The target was the GntR-family DNA-binding transcriptional regulator YhcF from Micrococcales.

Target sequence: MVAIDLGGAAPPSEQIYQQLRGLILSGRIAAGERLPTVRQLARDLGVAPGTVARAYKQLELESYVQTRARGGTTVLTSPQSLPAEVLKAARALHDAAVRHGTSLDDSIATLTGIWDSDGGANDATSSN

Starting minibinder sequence: MSPKLRSLAEFLQEFMVLFEPESREEMEEYIDQVIEEYMEEMGDSSPAVRRIAERLKEAMLERYEEFAEAKSEEEKAALMRRVAEEVSRE

Folding the sequences together gives this model.
């Protein structure tokens, strides 16, 4: 069973997309593995099949998965997983955020701020 | 064929690969959901788009058995092309 939480502010299809993308990048869903069917996931999350299908379409457009008629949706073989060091840091952040009641939204905003000030590839020169 | 008809038919075609309805009623409900997703995605819920969407939905449902029996992406694409051409002639 895929663990997805629709408690955030974004539209449900965007939340499904982002969380599935995260599970693929983190290796929780490996290359060659099948996603739940649109029907199964829609039932599990209590949303319309079209909402889930939209998220799956976006994943396919960005080459995370591919869908075949009657063959389901599978994770594409590629260097999708993040390096182990990055994954370990992400898990540590999650654990600390849960312990202290920091929301996912606030955690993302914090990382974005750090990235912008300290040197993501595009922002090394934009720190004040 | 109009750009809006082509655009919506292509959108529906892609979504029919992602989910296979198990009855005509379920197919109707799914098509309604996909049409709503289209209008939100394109920012276009005009009467023209709604009219095209209803005509496509009706034509697709008339061919429910053909869609249910289509086994490949190519068969589904051919069905959608025929549906779109029928609607275009109306």
């Amino acid at each position: 069973m895929v663990a997805i939480d629709l408690g955030g502010a974004a539209p449900p299809s965007e939340q499904i997309y982002q969380q599935l993308r995260g599970l693929i990048l983190s290796g929780r869903i490996a290359a060659g593995e099948r996603l739940p069917t649109v029907r199964q996931l829609a039932r599990d999350l209590g949303v319309a099949p079209g909402t889930v299908a939209r998220a799956y379409k976006q994943l396919e457009l960005e080459s995370y998965v591919q869908t075949r008629a009657r063959g389901g949706t599978t994770v594409l073989t590629s260097p999708q997983s993040l390096p182990a060091e990055v994954l370990k840091a992400a898990r540590a952040l999650h654990d600390a955020a849960v312990r202290h009641g920091t929301s996912l939204d606030d955690s993302i905003a914090t990382l974005t701020g750090i990235w912008d000030s300290d040197g993501g590839a595009n922002d090394a020169t934009s720190s004040n | 064929m109009s750009p809006k008809l082509r655009s919506l038919a292509e959108f529906l075609q892609e979504f029919m690969v992602l989910f296979e309805p198990e009855s005509r009623e379920e197919m109707e409900e799914y098509i309604d959901q996909v049409i709503e997703e289209y209008m939100e995605e394109m920012g276009d819920s005009s009467p023209a788009v709604r009219r095209i969407a209803e005509r496509l939905k009706e034509a697709m449902l008339e061919r429910y058995e053909e869609f249910a029996e289509a086994k490949s992406e190519e068969e589904k694409a051919a069905l959608m092309r025929r549906v779109a051409e029928e609607v275009s002639r109306e």

All structures and shifts in binding described here were computed, and none was checked by experiment.

The first candidate carried F15Y in binder helix 1, where the phenylalanine lay against target A53, R54 and K57. Computed binding went up, and this candidate became the incumbent. The tyrosine kept the same neighbours, while binder E41 lost its salt bridge to target R54, so the contacts did not explain the gain.

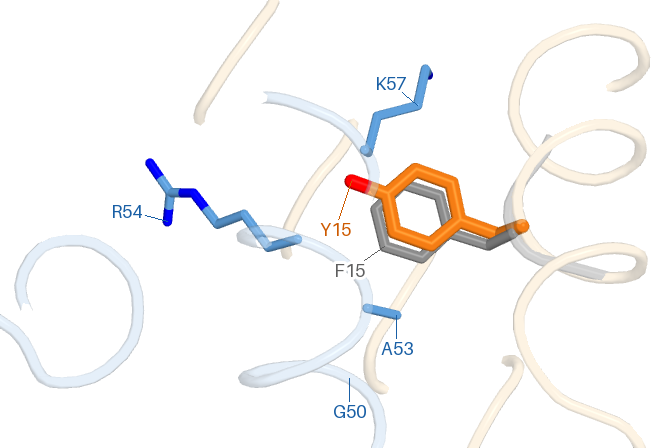
F15Y is shown with the old side chain in gray, the new one in orange, and target G50, A53, R54 and K57 in blue. Here and below, any dashes link polar atoms that lie close in one sampled model; some don't hold up in repeat predictions, and the text doesn't count them.

E69Y replaced a glutamate in binder helix 3 that had no lasting contact with the target. The calculation disfavored the change, and it was dropped. The tyrosine found no stable partner either, which suggested an indirect cost of placing a large, less polar group there.

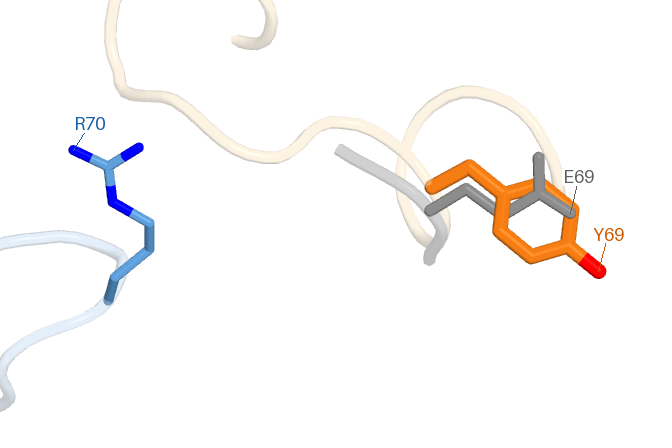
E69Y is shown with target R70.

L18H put an imidazole in place of the helix 1 leucine that rested on target A53, K57 and T67. By the model, this candidate was far less likely to bind, and the incumbent stood. The complex could not be modelled reliably; a rigid, polar ring may have fitted poorly among the methyl and methylene groups around the leucine.

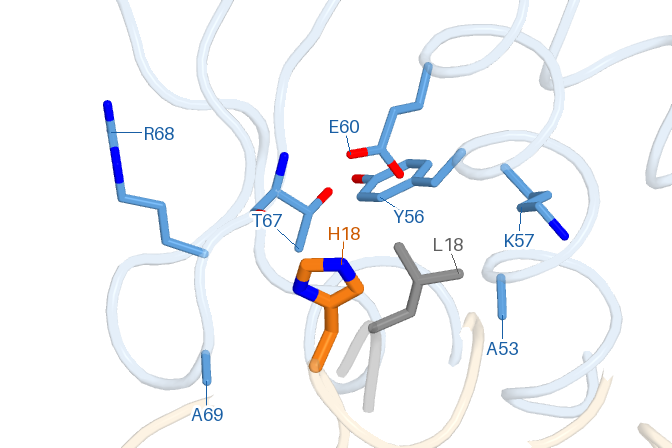
L18H is overlaid on the incumbent's pose, near target A53, Y56, K57 and T67.

Binder loop residue E20 formed a backbone hydrogen bond to target R39 and held target R70 through packing, a salt bridge and a hydrogen bond to its backbone. E20Q left computed binding about level and was not adopted. The glutamine retained only the backbone bond to R39, implying that the R70 interactions added little.

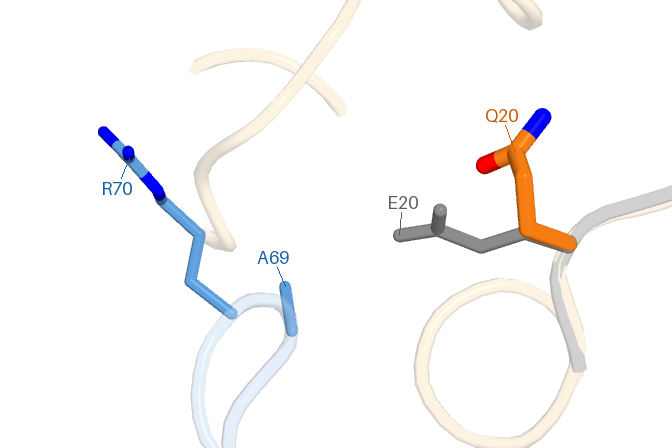
E20Q is shown beside target A69 and R70.

L18F introduced an aromatic ring where the binder's leucine met target A53, K57 and T67. The change was predicted to weaken binding greatly and was discarded. No dependable binding geometry emerged. Because phenylalanine is hydrophobic yet fared like histidine, ring bulk or shape seemed a likelier problem than polarity.

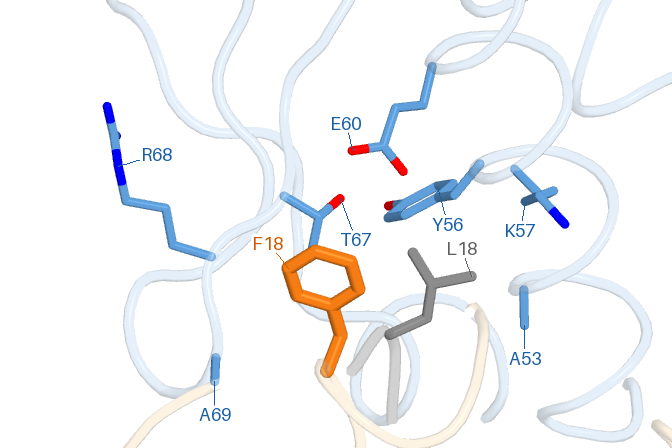
L18F is superimposed on the incumbent's pose, with target A53, Y56, K57 and T67.

E22D shortened a binder loop glutamate that lay along target R39 and formed a salt bridge with it. Computed binding went down sharply, so the glutamate stayed. Aspartate made both kinds of contact too, leaving the loss unexplained, although its shorter reach might have strained the loop.

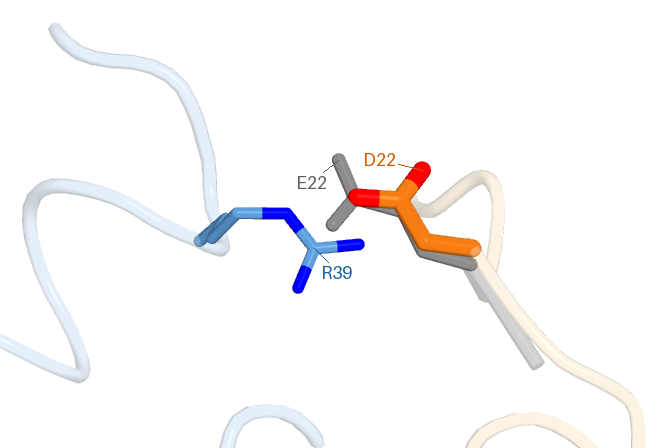
E22D is shown with target R39.

In binder helix 4, E73N exchanged a glutamate that leaned on target A69 for a shorter, neutral amide. The calculation favored this candidate, which became the incumbent with F15Y+E73N. The asparagine hydrogen-bonded to the backbone of target T67 and A69 and packed against R68, while binder V17 gained contact with T67. An amide can both donate and accept hydrogen bonds, which probably suited this stretch of target main chain.

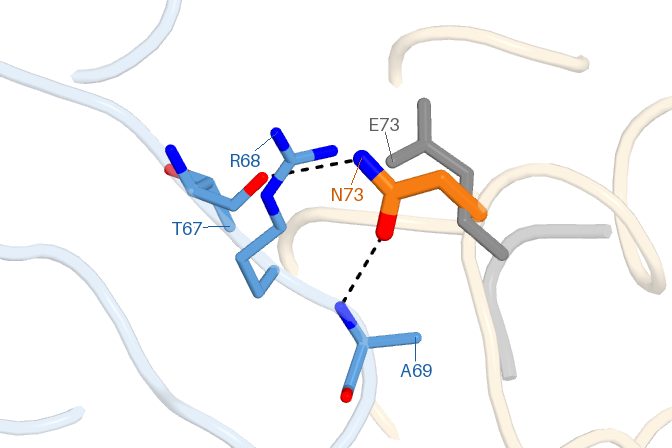
E73N is shown alongside target T67, R68 and A69.

E40Q removed the charge from a helix 2 residue of the binder that was salt-bridged to target R54. Predicted binding was essentially unchanged, and the incumbent was retained. The glutamine only grazed R54, and binder E20 lost its hydrogen bond to the backbone of target R70. Neither interaction appeared essential.

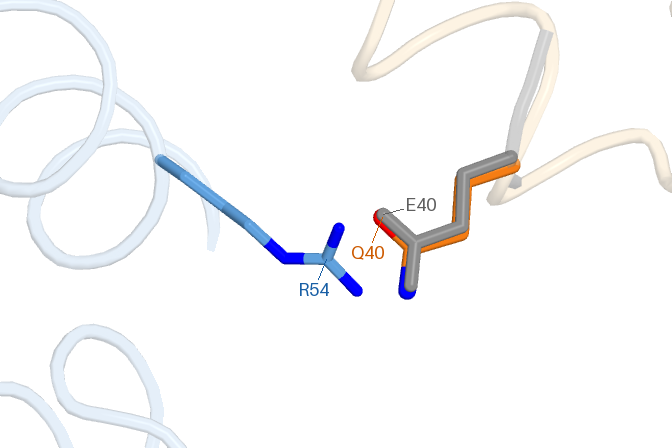
E40Q is shown with target R54.

E69L placed a leucine at the helix 3 position whose glutamate, in the incumbent, just brushed target R70. It was strongly disfavored by the calculation and set aside. The binder could not be placed on the target with confidence. Together with the tyrosine result, this suggested that the position tolerated hydrophobic side chains poorly.

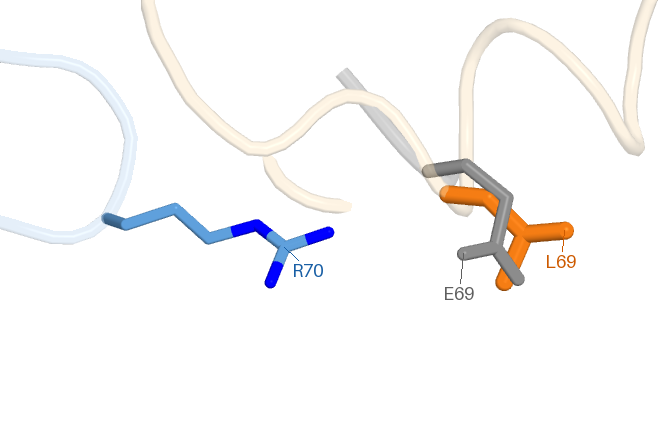
E69L is laid onto the incumbent's pose, beside target R70.

E37I replaced a helix 2 glutamate that packed against target R54 and paired with its charge. The change was predicted to strengthen binding, making F15Y+E73N+E37I the incumbent. The isoleucine touched target G50 and R54, and binder E41 gained packing against R54. With binder E40 and E41 nearby, the glutamate may have been redundant, and its removal may have eased crowding of negative charge.

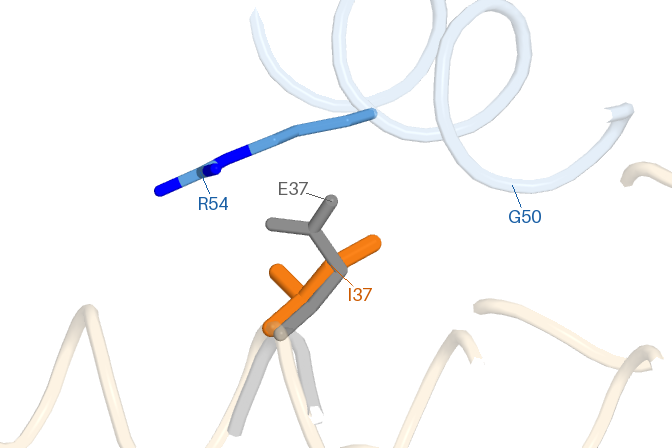
E37I is shown next to target G50 and R54.

Y30Q took away the helix 2 aromatic ring that covered target P49, G50 and A53. The model rated this candidate less likely to bind, and the tyrosine was kept. The glutamine made no persistent contact. Binder F19 traded target R39 for A53, and binder E14 gained a backbone hydrogen bond to target K57. A broad ring probably covered this patch of small residues better than a flexible amide could.

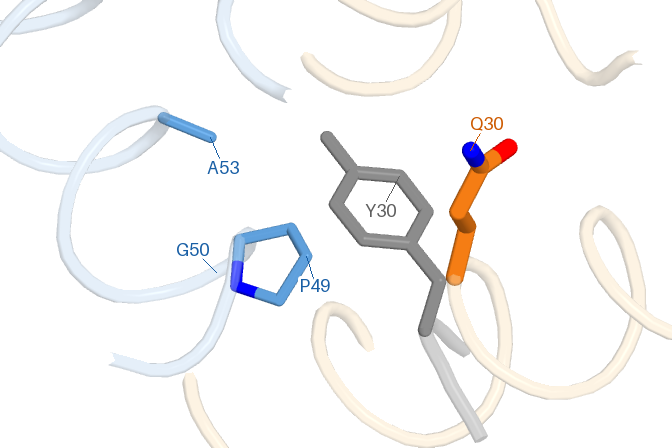
Y30Q is shown with target P49, G50 and A53.

E69N substituted a small amide for the binder glutamate at the fringe of target R70. Computed binding held steady, and the change was not carried forward. The asparagine's contact with R70 was equally marginal. Set against tyrosine and leucine, it suggested that a strongly polar side chain mattered here more than a negative charge.

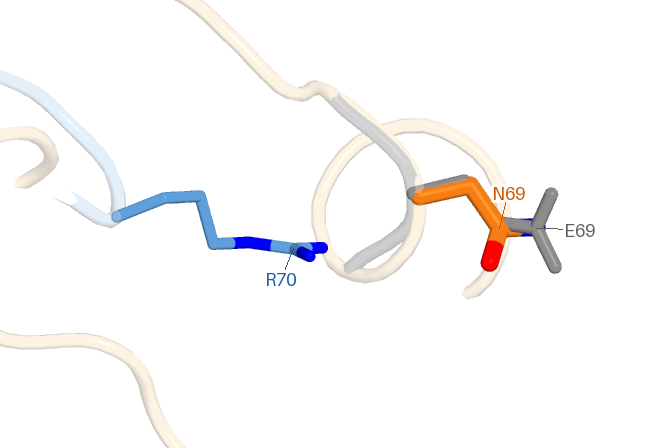
E69N is shown near target R70.

In binder helix 1, F11I altered a phenylalanine that scarcely reached target K57. The calculation had no clear preference, so the incumbent remained. The isoleucine had no regular target partner, binder E20 gained packing against target R70, and binder I37 lost contact with target G50. The ring seemed peripheral to the interface.

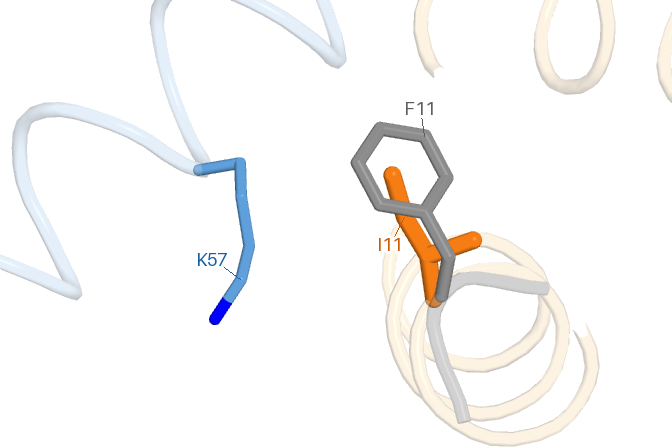
F11I is shown with target K57.

E74D shortened a helix 4 glutamate that made no sustained contact with the target. By the model, the candidate was about as likely to bind as the incumbent, and it was not kept. The aspartate was similarly unengaged, presumably making side-chain length unimportant.

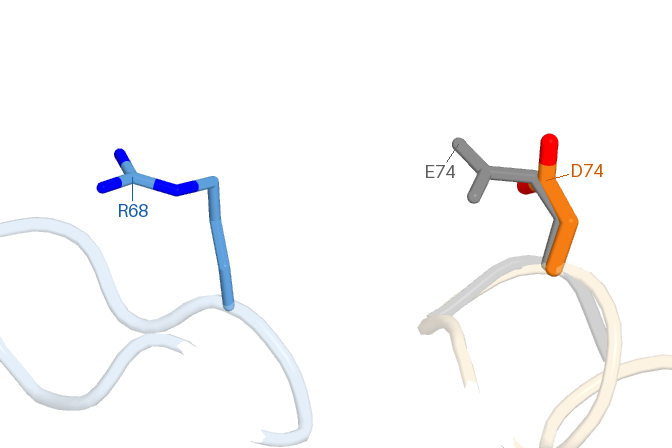
E74D is shown with target R68.

Q33A trimmed the helix 2 glutamine that sat against target G50 and hydrogen-bonded to its backbone. No appreciable shift in binding was predicted, and the glutamine stayed. The alanine did not engage the target, and binder I37 also lost touch with G50, so these contacts appeared dispensable.

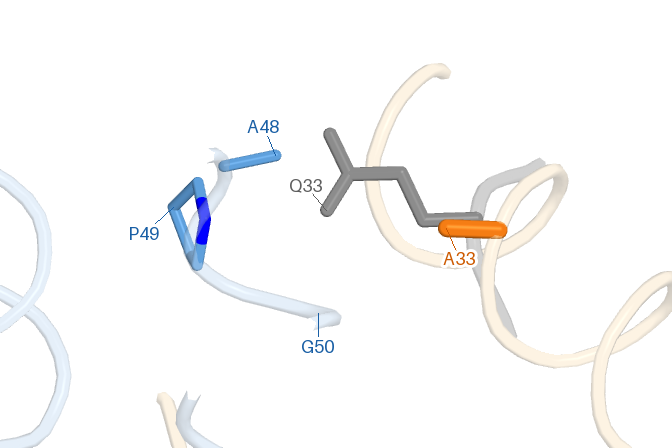
Q33A is shown beside target A48, P49 and G50.

E20L made a binder loop residue hydrophobic; the glutamate had hydrogen-bonded through its own backbone to target R39 and also to the backbone of target R70. The change was neutral in the calculation and was not adopted. Like glutamine, leucine preserved only the R39 bond, consistent with a position that contributed mainly through its main chain.

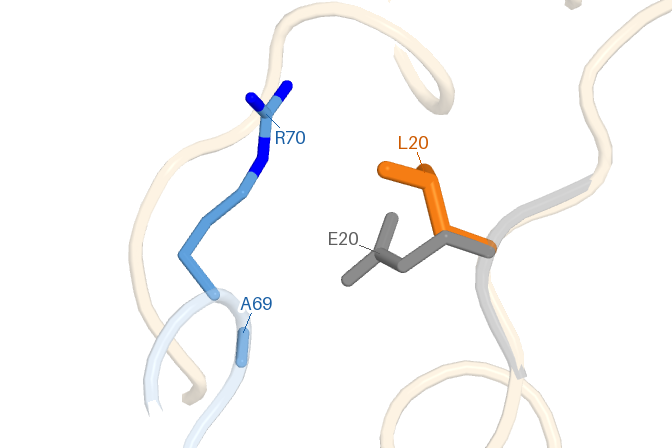
E20L is shown with target A69 and R70.

I37S put a small polar residue in place of the binder isoleucine that contacted target G50 and R54. Computed binding hardly moved, and the isoleucine was retained. The serine still lay against R54 but no longer reached G50. The earlier gain at this position therefore probably owed more to removing glutamate than to adding hydrophobic bulk.

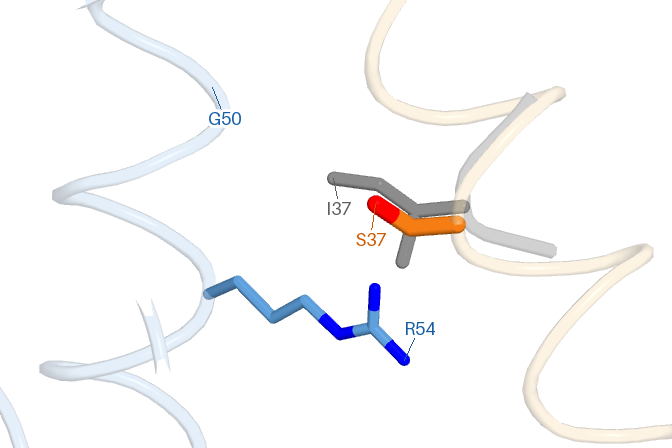
I37S is shown near target G50 and R54.

E74M swapped the helix 4 glutamate that lacked a steady target partner for a flexible, nonpolar side chain. The calculation neither favored nor disfavored it, and the incumbent stood. Methionine formed no lasting contact either, suggesting that charge mattered as little as length at this position.

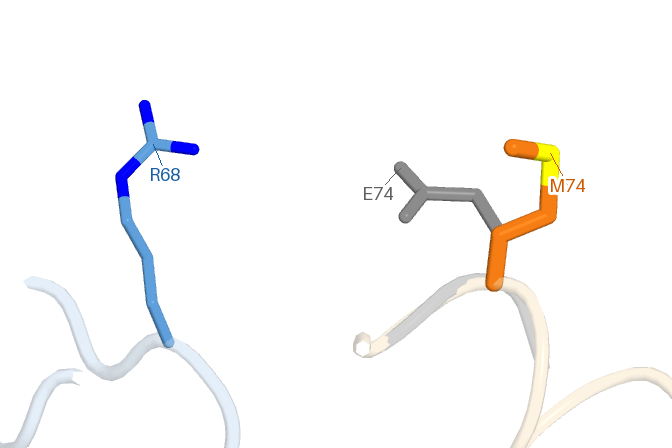
E74M is shown together with target R68.

L18V reduced the size of the helix 1 side chain nestled against target A53, K57 and T67. Binding was predicted to stay much the same, and the leucine was kept. Valine contacted target A53, Y56 and K57, while binder V17 gained packing against target R68 and binder E20 against target R70. The site apparently accepted branched aliphatic groups much more readily than rings.

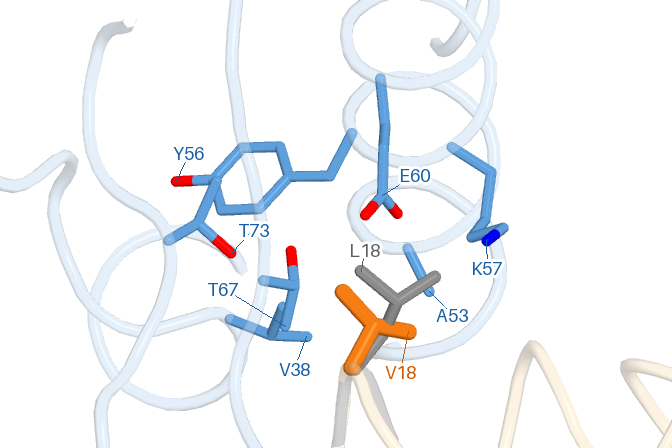
L18V is shown among target V38, A53, Y56, K57, E60, T67 and T73.

The best design overall carried F15Y+E37I+E73N. By the model, it was far more likely to bind than the starting design, and its interface was predicted with confidence.

Final sequence: MSPKLRSLAEFLQEYMVLFEPESREEMEEYIDQVIEIYMEEMGDSSPAVRRIAERLKEAMLERYEEFAEAKSNEEKAALMRRVAEEVSRE

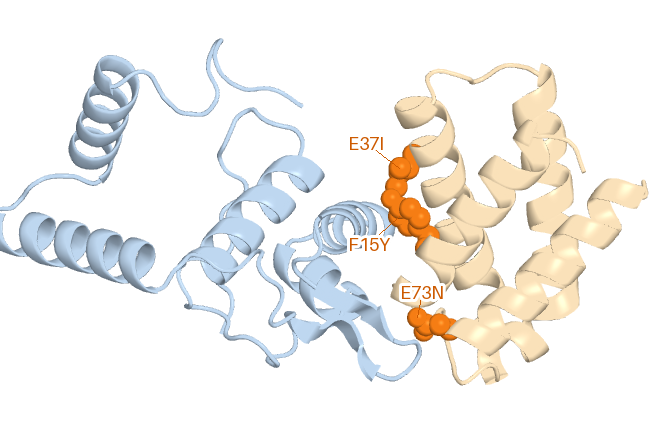
The whole final complex is shown with the target in pale blue, the binder in pale orange, and the side chains changed by F15Y+E37I+E73N as orange spheres.

Taken together, the predictions favored a binder that covered the target helix bearing P49, G50, A53, R54 and K57 with tyrosines at binder positions 15 and 30 and a compact aliphatic residue, leucine or valine, at 18. They also favored glutamate at binder position 22 against target R39, asparagine at 73 against the backbone of target T67 and A69, and an uncharged residue, isoleucine or serine, at 37 beside target R54. In the final model, binder F19 packed against target V38, R39 and P49, and binder E14, E26 and E41 formed salt bridges with target K57, R39 and R54, respectively, but these positions were never varied.

Binder positions 11, 20, 33, 40 and 74 tolerated the changes tried, so a modelled salt bridge or hydrogen bond did not by itself mark a residue as important. The calculation argued most strongly against a ring at binder position 18, the shorter aspartate at 22 and leucine at 69, where glutamate or asparagine was preferred. It also disfavored tyrosine at 69 and glutamine in place of the aromatic ring at 30.